How does a small protein grip a surface that offers so little to hold? This site, on an ArsR/SmtB family metalloregulator transcription factor from Actinomycetota, is mostly helical and rich in alanine, glycine, proline, valine and leucine. Charged partners are scarce, so a binder must work largely with nonpolar side chains and exposed backbone.

Target sequence: MTDSCELLCIDMEKAEGLRRARLEQPAAESVAALAAALGDPTRIALARALADGGELCVCDLSWIVERSEKLVSHHLRKMRTAGVARSRRDGKMVMYEITPAGRALLGVLVPAGEVHA

Starting minibinder, 72 residues: SNLEGMSKEEVVEYIKSLMSEYVLENGNEELAAAFEKAVDDDVEKNKDKDLSRHQIALQVIAIGMEILKANQ

Folding the sequences together gives this model.
């Protein structure tokens, strides 16, 4: 003898409380896009390097994360498009830095004091 | 996480400060002021809810991103 239940065991009070506390769809889409920019181990390492070191060029970042400049440049452009990083030209070099939104996202995603490779 | 050593009020102020700077840089002072008011209103609206520190931080980030998106 078994109970047949498709949606009959929902805890309505708990479920309603969680529904009211959820991110609304437009906000969730915005945060998801930002989070996707850091959904890669290399991009997390790049973001930490920028947060701790300030403005850095592609060659500095390539050395720090031990990846080719081509790959690092690709990741930095994705981070820039998403709003996690920004760039400025300094003569012939392009300098990158983390944005305040990028710092905010790192604060959510990465535990304090974890800066190792 | 970076947030676990903070009170919920400290989380709001920390993330609000970062996102206010971001909104100012990518918008203007009027949008940054609107962002801060929207955060304060959201905090008041949700004061009786048991939101985690991470949920609070995500709400504040989302408010900032939406204000910039709506004004592009």

At the start, the binder's first helix lies against target Pro100, Ala101 and Ala104. Its third helix reaches target Leu23, Pro26, Ala27 and Ser30, and its N-terminal loop meets target Val108 and Ala112. A script chooses the mutations, and each variant is built on the running best and compared with it. All structures and binding effects here are computed predictions, and none has been measured in an experiment.

## Variant 1: larger nonpolar faces in the loops

What happens when N2Y and K49I replace polar binder loop residues with more hydrophobic ones?

Prediction: The pair is predicted to be neutral. Binder Asn2 touches target Ala112, and Tyr2 extends this to Gly107. Binder Lys49 only grazes target Ala21, whereas Ile49 rests against it and Gly17. The third helix also picks up target Ser30 and Val31. Added contact evidently does not guarantee a better ranking, and the starting design remains the running best.

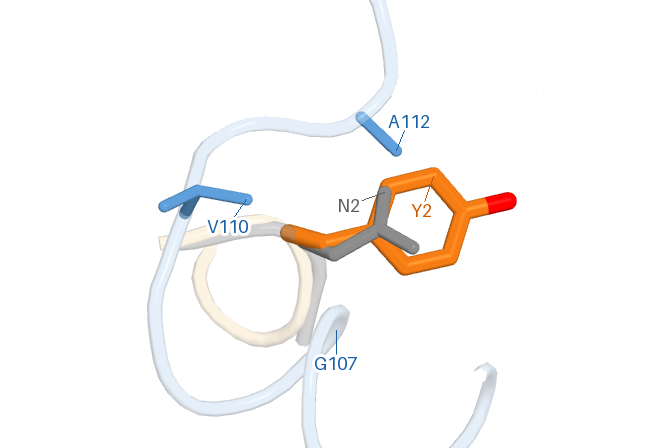
N2Y near target Gly107, Val110 and Ala112, with the old side chain gray, the new one orange and target residues blue. In every panel, a dashed line is a polar contact in that particular model; the description keeps to bonds found in a majority of the models.

## Variant 2: an isomer, an amide and a leucine

How does the binder respond to L3I in its N-terminal loop, E25Q in its first helix and Q55L in its third?

Prediction: This variant ranks better and becomes the running best. Binder Ile3 keeps leucine's contact with target Val108. Binder Gln25 still touches target Pro100 but trades glutamate's salt bridge to Arg86 for a hydrogen bond, so a negative charge seems unnecessary there. Binder Gln55 brushes target Ala21, while Leu55 has no lasting partner. These contacts do not explain the gain, and no single mutation can be credited.

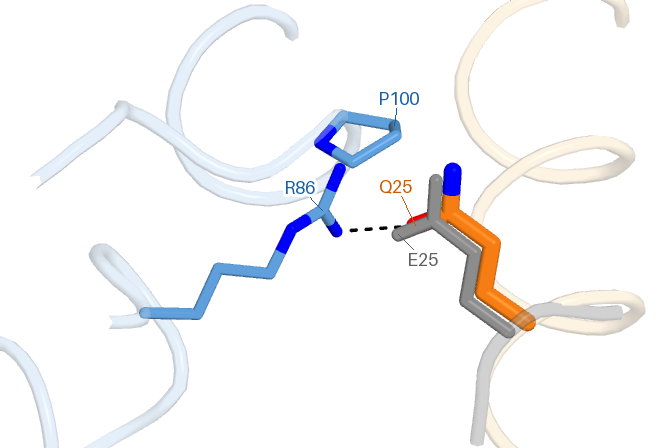
E25Q beside target Arg86 and Pro100.

## Variant 3: rings on the first helix

What do L18Y and Y22W, which enlarge neighbours on the binder's first helix, do to binding?

Prediction: They are predicted to impair it. In the running best, binder Leu18 nestles against target Pro100, Arg103 and Ala104. Binder Tyr22 covers target Thr99, Pro100 and Ala101 and hydrogen-bonds to the Gly83 backbone. The variant cannot be placed reliably. Larger rings may crowd this patch, and tryptophan lacks tyrosine's hydroxyl.

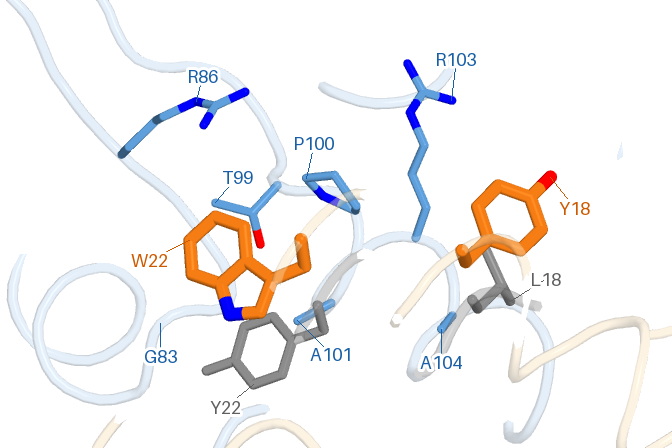
Y22W and L18Y around target Gly83, Pro100, Ala101 and Ala104.

## Variant 4: shorter side chains

Suppose M19V shortens a side chain on the binder's first helix and E66A one on its third. What follows?

Prediction: The variant is expected to be a much weaker binder. Binder Met19 ordinarily reaches target Ala101, while binder Glu66 lies against target Pro26 and hydrogen-bonds to Ser30. No dependable complex emerges, but alanine's side chain cannot make that bond, and valine has less reach and suits a helix less well than methionine.

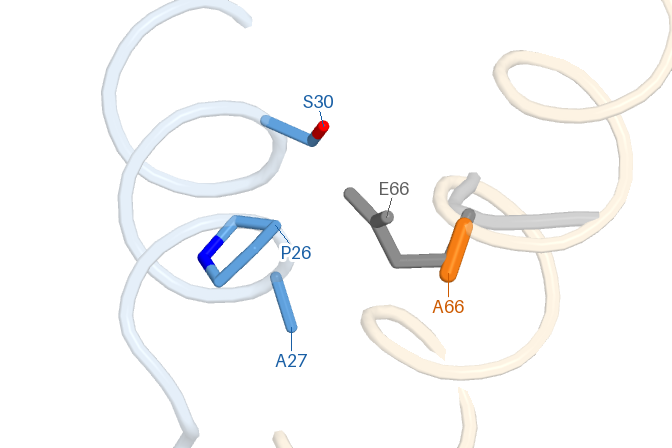
E66A laid onto the earlier design's pose, by target Pro26, Ala27 and Ser30.

## Variant 5: methionine and phenylalanine

How does the binder fare with I3M in the N-terminal loop and A62F in the third helix?

Prediction: It ranks far worse. Before mutation, binder Ile3 touches target Val108 and binder Ala62 faces target Ala27. Alanine against alanine usually means a close approach, with little room for a phenyl ring. Crowding is therefore plausible, though the new geometry is uncertain and I3M may contribute.

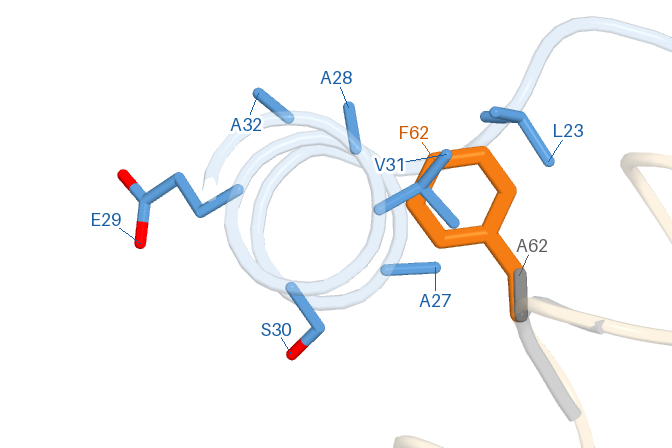
A62F laid onto the earlier design's pose, among target Leu23, Ala27, Ser30 and Val31.

## Variant 6: polar substitutions

What comes of combining N2Q in the binder's loop, the charge reversal E21K in its first helix and A62T in its third?

Prediction: By the model, this variant is less likely to bind. Binder Asn2, Glu21 and Ala62 meet target Ala112, Pro100 and Ala27, respectively, and their replacements cannot be located with confidence. Branched threonine may fit poorly in alanine's space, but its effect is not isolated.

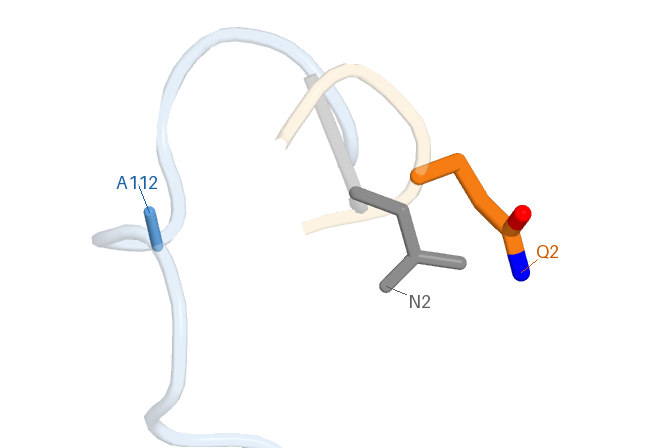
N2Q next to target Ala112.

## Variant 7: tryptophan and aspartate

What is the effect of K49W, in the loop before the binder's third helix, together with Q59D within that helix?

Prediction: The combination is predicted to be strongly deleterious. Binder Lys49 has only a glancing contact with target Arg20, while binder Gln59 leans on target Leu23. The model finds no convincing arrangement for the variant. Short, charged aspartate may be a poor neighbour for leucine, or tryptophan may be too bulky for the loop.

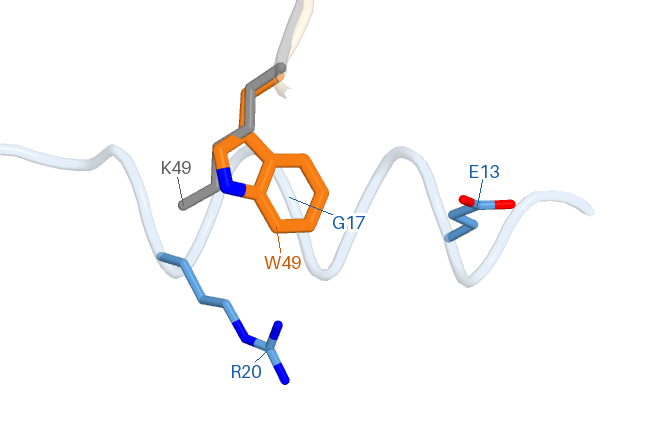
K49W laid onto the earlier design's pose, near target Glu13, Gly17 and Arg20.

## Variant 8: late in the third helix

Does K69F, near the binder's C-terminus, make a difference on its own?

Prediction: It is predicted to impair binding severely. Binder Lys69 has no persistent contact with the target, yet with Phe69 the complex is no longer well defined. The contacts do not explain this. Swapping a charge for a hydrophobic ring might disturb the binder itself or encourage competing orientations.

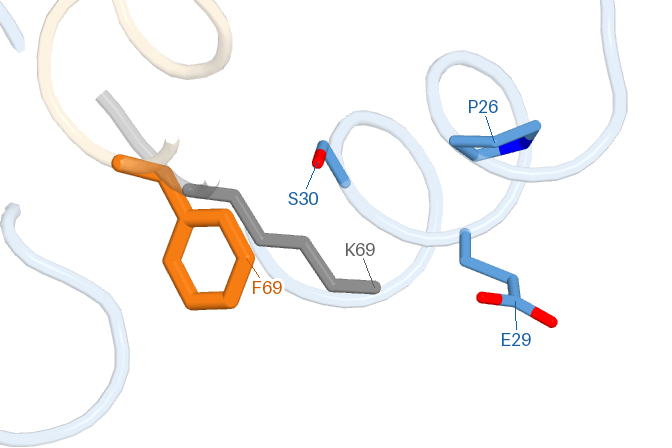
K69F with target Pro26, Glu29 and Ser30.

## Variant 9: tyrosine and lysine

What if N2Y returns to the binder's loop, this time with Q59K in the third helix?

Prediction: The pair is predicted to improve binding, and both mutations join the running best. Where binder Asn2 touches target Ala112, Tyr2 lies against target Gly107 and forms backbone-to-backbone hydrogen bonds with Gly107 and Val110. Those bonds do not use the ring, which may instead help position the loop.

Binder Lys59 keeps the contact with target Leu23, plausibly through its long hydrocarbon stem. Binder Leu55, Leu58 and Met65 also gain contact with target Ala21, Leu23 and Leu34, respectively. Either mutation, or both, could be responsible.

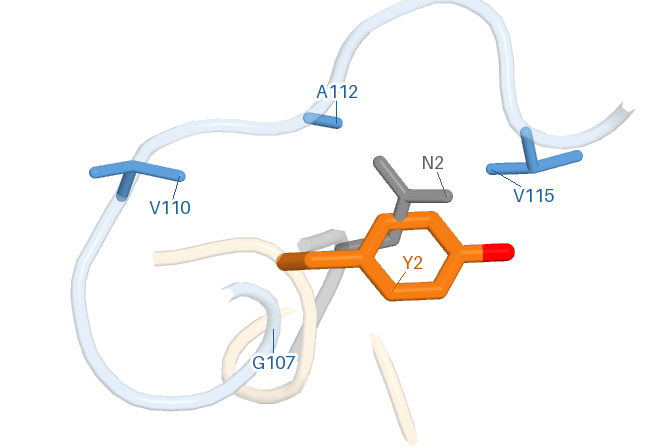
N2Y alongside target Gly107, Val110, Ala112 and Val115.

## Variant 10: rearranging aromatics

How do Y2F in the binder's loop and E21Y and Y22H in its first helix affect the ranking?

Prediction: The variant ranks far worse. Binder Phe2 retains the backbone bond to target Gly107 but loses that to Val110. Binder Tyr21 touches target Pro100 as glutamate does. Binder His22 still covers target Thr99 through Ala101, but bonds to the backbone of Ala101 instead of Gly83, perhaps because it lacks tyrosine's reach. Farther away, binder Leu51 and Leu55 let go of target Ala21, suggesting a shift in how the binder sits.

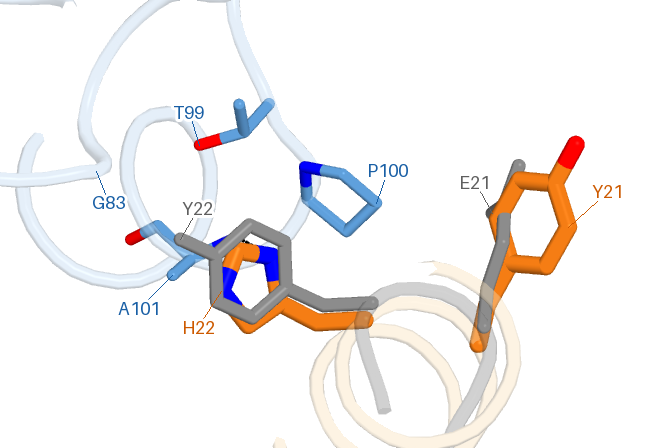
Y22H and E21Y by target Gly83, Thr99, Pro100 and Ala101.

## Variant 11: asparagine and leucine

What happens if Y2N restores the binder's original loop residue while H54L changes its third helix?

Prediction: A much weaker binder is expected. Binder Tyr2 makes the backbone bonds to target Gly107 and Val110, whereas binder His54 just skims target Val108. The variant's placement is unresolved. Asparagine may loosen the loop, since it lacks those bonds in earlier designs, but H54L could matter too.

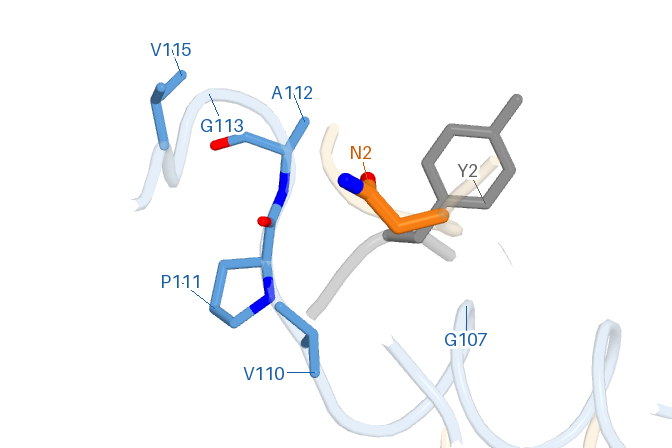
Y2N near target Gly107, Val110, Pro111 and Ala112.

## Variant 12: alanine and glycine

Where do L18A in the first helix and E66G in the third leave the binder?

Prediction: It is far less likely to bind, by the model. Binder Leu18 spans target Pro100, Arg103 and Ala104, and binder Glu66 now touches target Pro26 and hydrogen-bonds to the Ala27 backbone. With no trustworthy new structure, a reasonable inference is that both helices lose contact surface, and glycine may also destabilize the third.

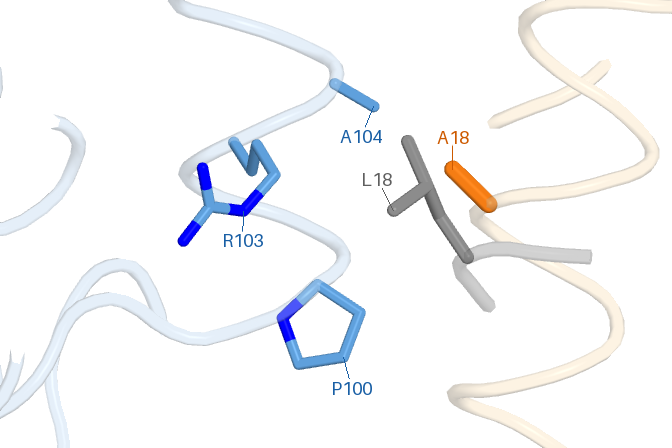
L18A opposite target Pro100, Arg103 and Ala104.

## Variant 13: a ring at position 15

What does I15Y alone do in the binder's first helix?

Prediction: This mutation is predicted to be highly deleterious. Binder Ile15 touches target Ala104. Tyr15 keeps that contact, hydrogen-bonds to the same residue's backbone and reaches target Val108, as binder Leu58 now does too. However, binder Tyr2 loses its hold on target Gly107 and Val110, backbone bonds included. The larger ring appears to gain local contacts by displacing the N-terminal loop.

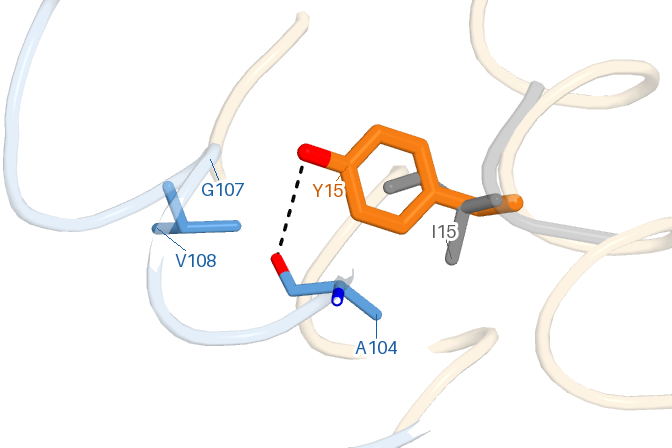
I15Y beside target Ala104, Gly107 and Val108.

## Variant 14: histidine and arginine

How does a binder with Y14H in the first helix and A62R in the third compare?

Prediction: It ranks far worse than the running best. Binder Tyr14 makes only marginal contact with target Arg103, while binder Ala62 sits against target Ala27. The model cannot settle on a complex for the variant. Arginine, like phenylalanine and threonine, may be too large at position 62, although each is tested alongside other mutations.

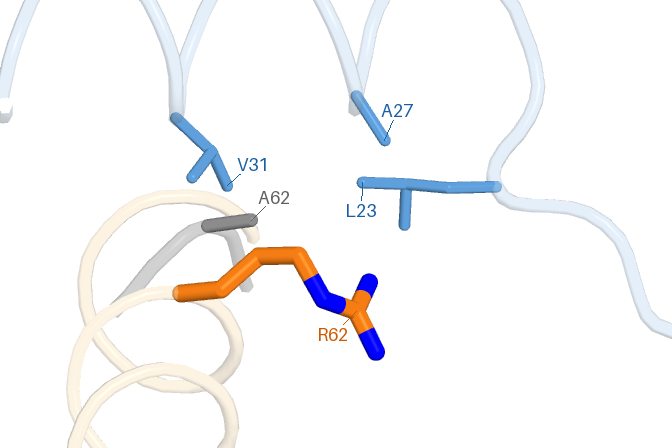
A62R facing target Leu23, Ala27 and Val31.

## Variant 15: threonine and tryptophan

What results from I3T in the binder's N-terminal loop plus E21W in its first helix?

Prediction: Together they are predicted to impair binding greatly. Binder Ile3 rests on target Val108 and shares a backbone hydrogen bond with Gly107, and binder Glu21 touches target Pro100. The new contacts are uncertain. Threonine offers valine less nonpolar surface, and tryptophan may be hard to accommodate beside the proline.

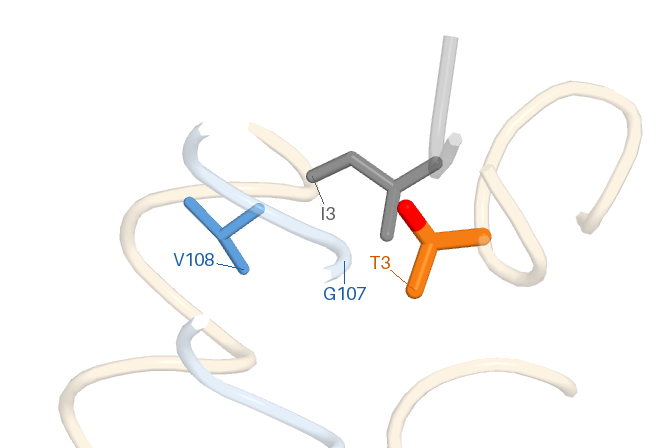
I3T with target Gly107 and Val108.

## Variant 16: proline at position 66

How does the binder's third helix take the single mutation E66P?

Prediction: The model makes this variant much less likely to bind. Binder Glu66 contacts target Pro26 and hydrogen-bonds to the Ala27 backbone, and no reliable binding mode is found with Pro66. Proline lacks both a polar side chain and the backbone NH that a helix uses, so lost contact and distortion are both possible causes.

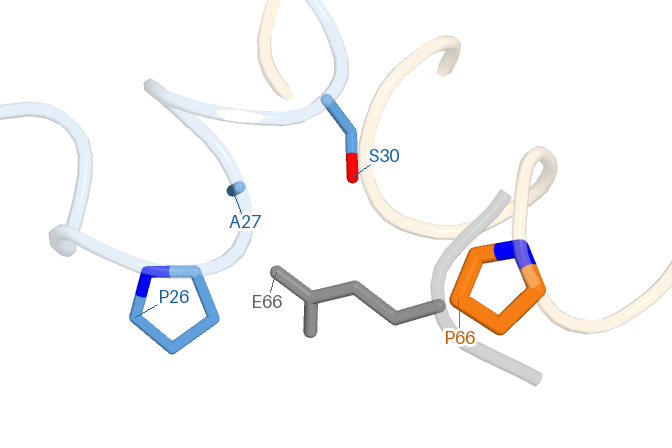
E66P near target Pro26, Ala27 and Ser30.

## Variant 17: isoleucine at position 49

What does K49I do by itself in the loop before the binder's third helix?

Prediction: It is predicted to be beneficial and enters the running best. Binder Lys49 scarcely reaches target Arg20, whereas Ile49 settles against target Gly17 and Ala21. A compact hydrophobic side chain seems to suit these small residues. Binder Lys59 gains a hydrogen bond to the target Ala21 backbone, while binder Leu55 loses contact with that residue. K49I is also part of the neutral first variant, so its value may depend on the surrounding sequence.

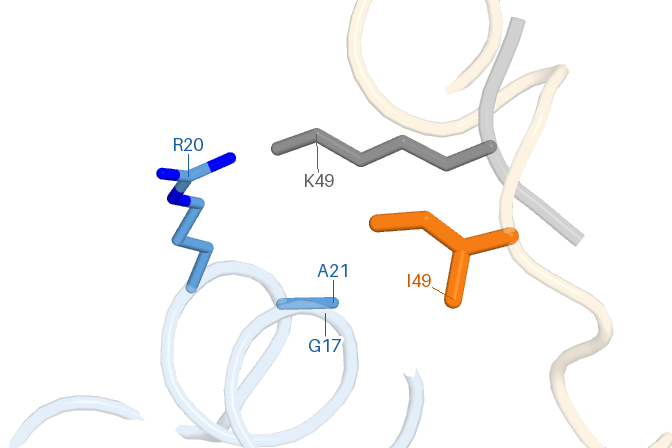
K49I beside target Gly17, Arg20 and Ala21.

## Variant 18: adjacent loop positions

What happens when Y2L and I3T change the binder's N-terminal loop together?

Prediction: The result is expected to be a weaker binder. Binder Leu2 touches target Gly107 and Val108 but lacks tyrosine's backbone bonds to Gly107 and Val110. Binder Thr3 gives up isoleucine's contacts with target Gly107 and Val108. Elsewhere, binder Leu58 gains target Val108 and binder Ile49 loses target Ala21. The new packing apparently cannot make up for a looser loop.

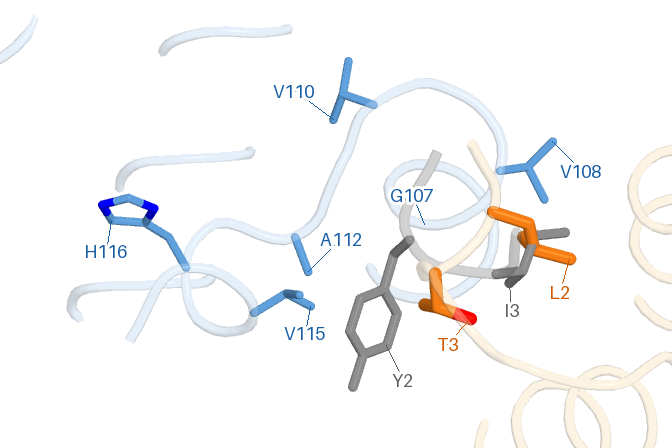
Y2L and I3T along target Gly107, Val108 and Val110.

## Variant 19: terminus, helix and loop

How does the binder respond to S1L at its N-terminus, I15V in its first helix and I49P in the loop before its third?

Prediction: The variant ranks far worse and is set aside. Binder Ser1 touches target Val108 and hydrogen-bonds to its backbone, binder Ile15 meets target Ala104, and binder Ile49 covers target Gly17 and Ala21. The variant's position is unclear. Leucine may crowd the terminus, valine may fall short and proline may reshape the loop.

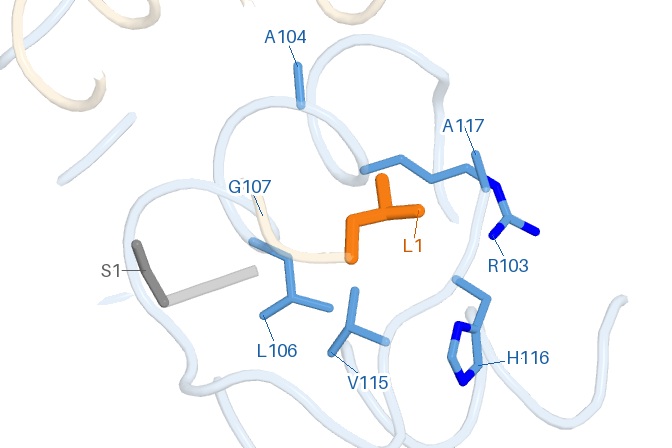
S1L laid onto the earlier design's pose, near target Arg103, Ala104, Gly107 and His116.

## The resulting design

Variant 17 is the best overall. It carries N2Y, L3I, E25Q, K49I, Q55L and Q59K, ranks far better than the start and has a confidently predicted interface.

Final sequence: SYIEGMSKEEVVEYIKSLMSEYVLQNGNEELAAAFEKAVDDDVEKNKDIDLSRHLIALKVIAIGMEILKANQ

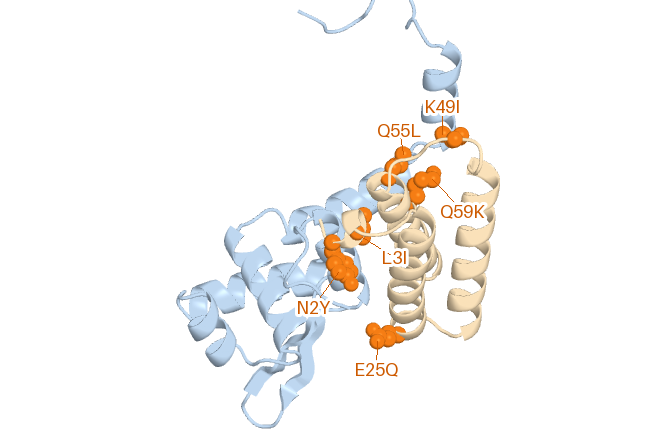
The final complex, with the target pale blue, the binder pale orange and side chains that differ from the start as orange spheres.

The predictions favor an N-terminal binder loop whose backbone pairs with target Gly107 and Val110, with tyrosine at binder position 2 and a hydrophobic Ile3 against target Val108. On the first helix, they favor binder Ile15, Leu18 and Met19 as nonpolar cover for target Pro100, Ala101 and Ala104, with binder Tyr22 reaching the target Gly83 backbone. A neutral amide at binder position 25 appears sufficient for target Arg86.

Across the rest of the site, they favor binder Ile49 over target Gly17 and Ala21, a long side chain such as binder Lys59 beside target Leu23, and small binder Ala62 and hydrogen-bonding Glu66 at target Ala27. They disfavor tyrosine at binder position 15, proline at 66 and phenylalanine at 69. Less certainly, because the mutations come in groups, they argue against enlarging binder position 62, trimming 18, 19 or 66, replacing Tyr22 or putting threonine at 3. In these models, extra contact is most useful when it leaves the loop's backbone hydrogen bonds intact.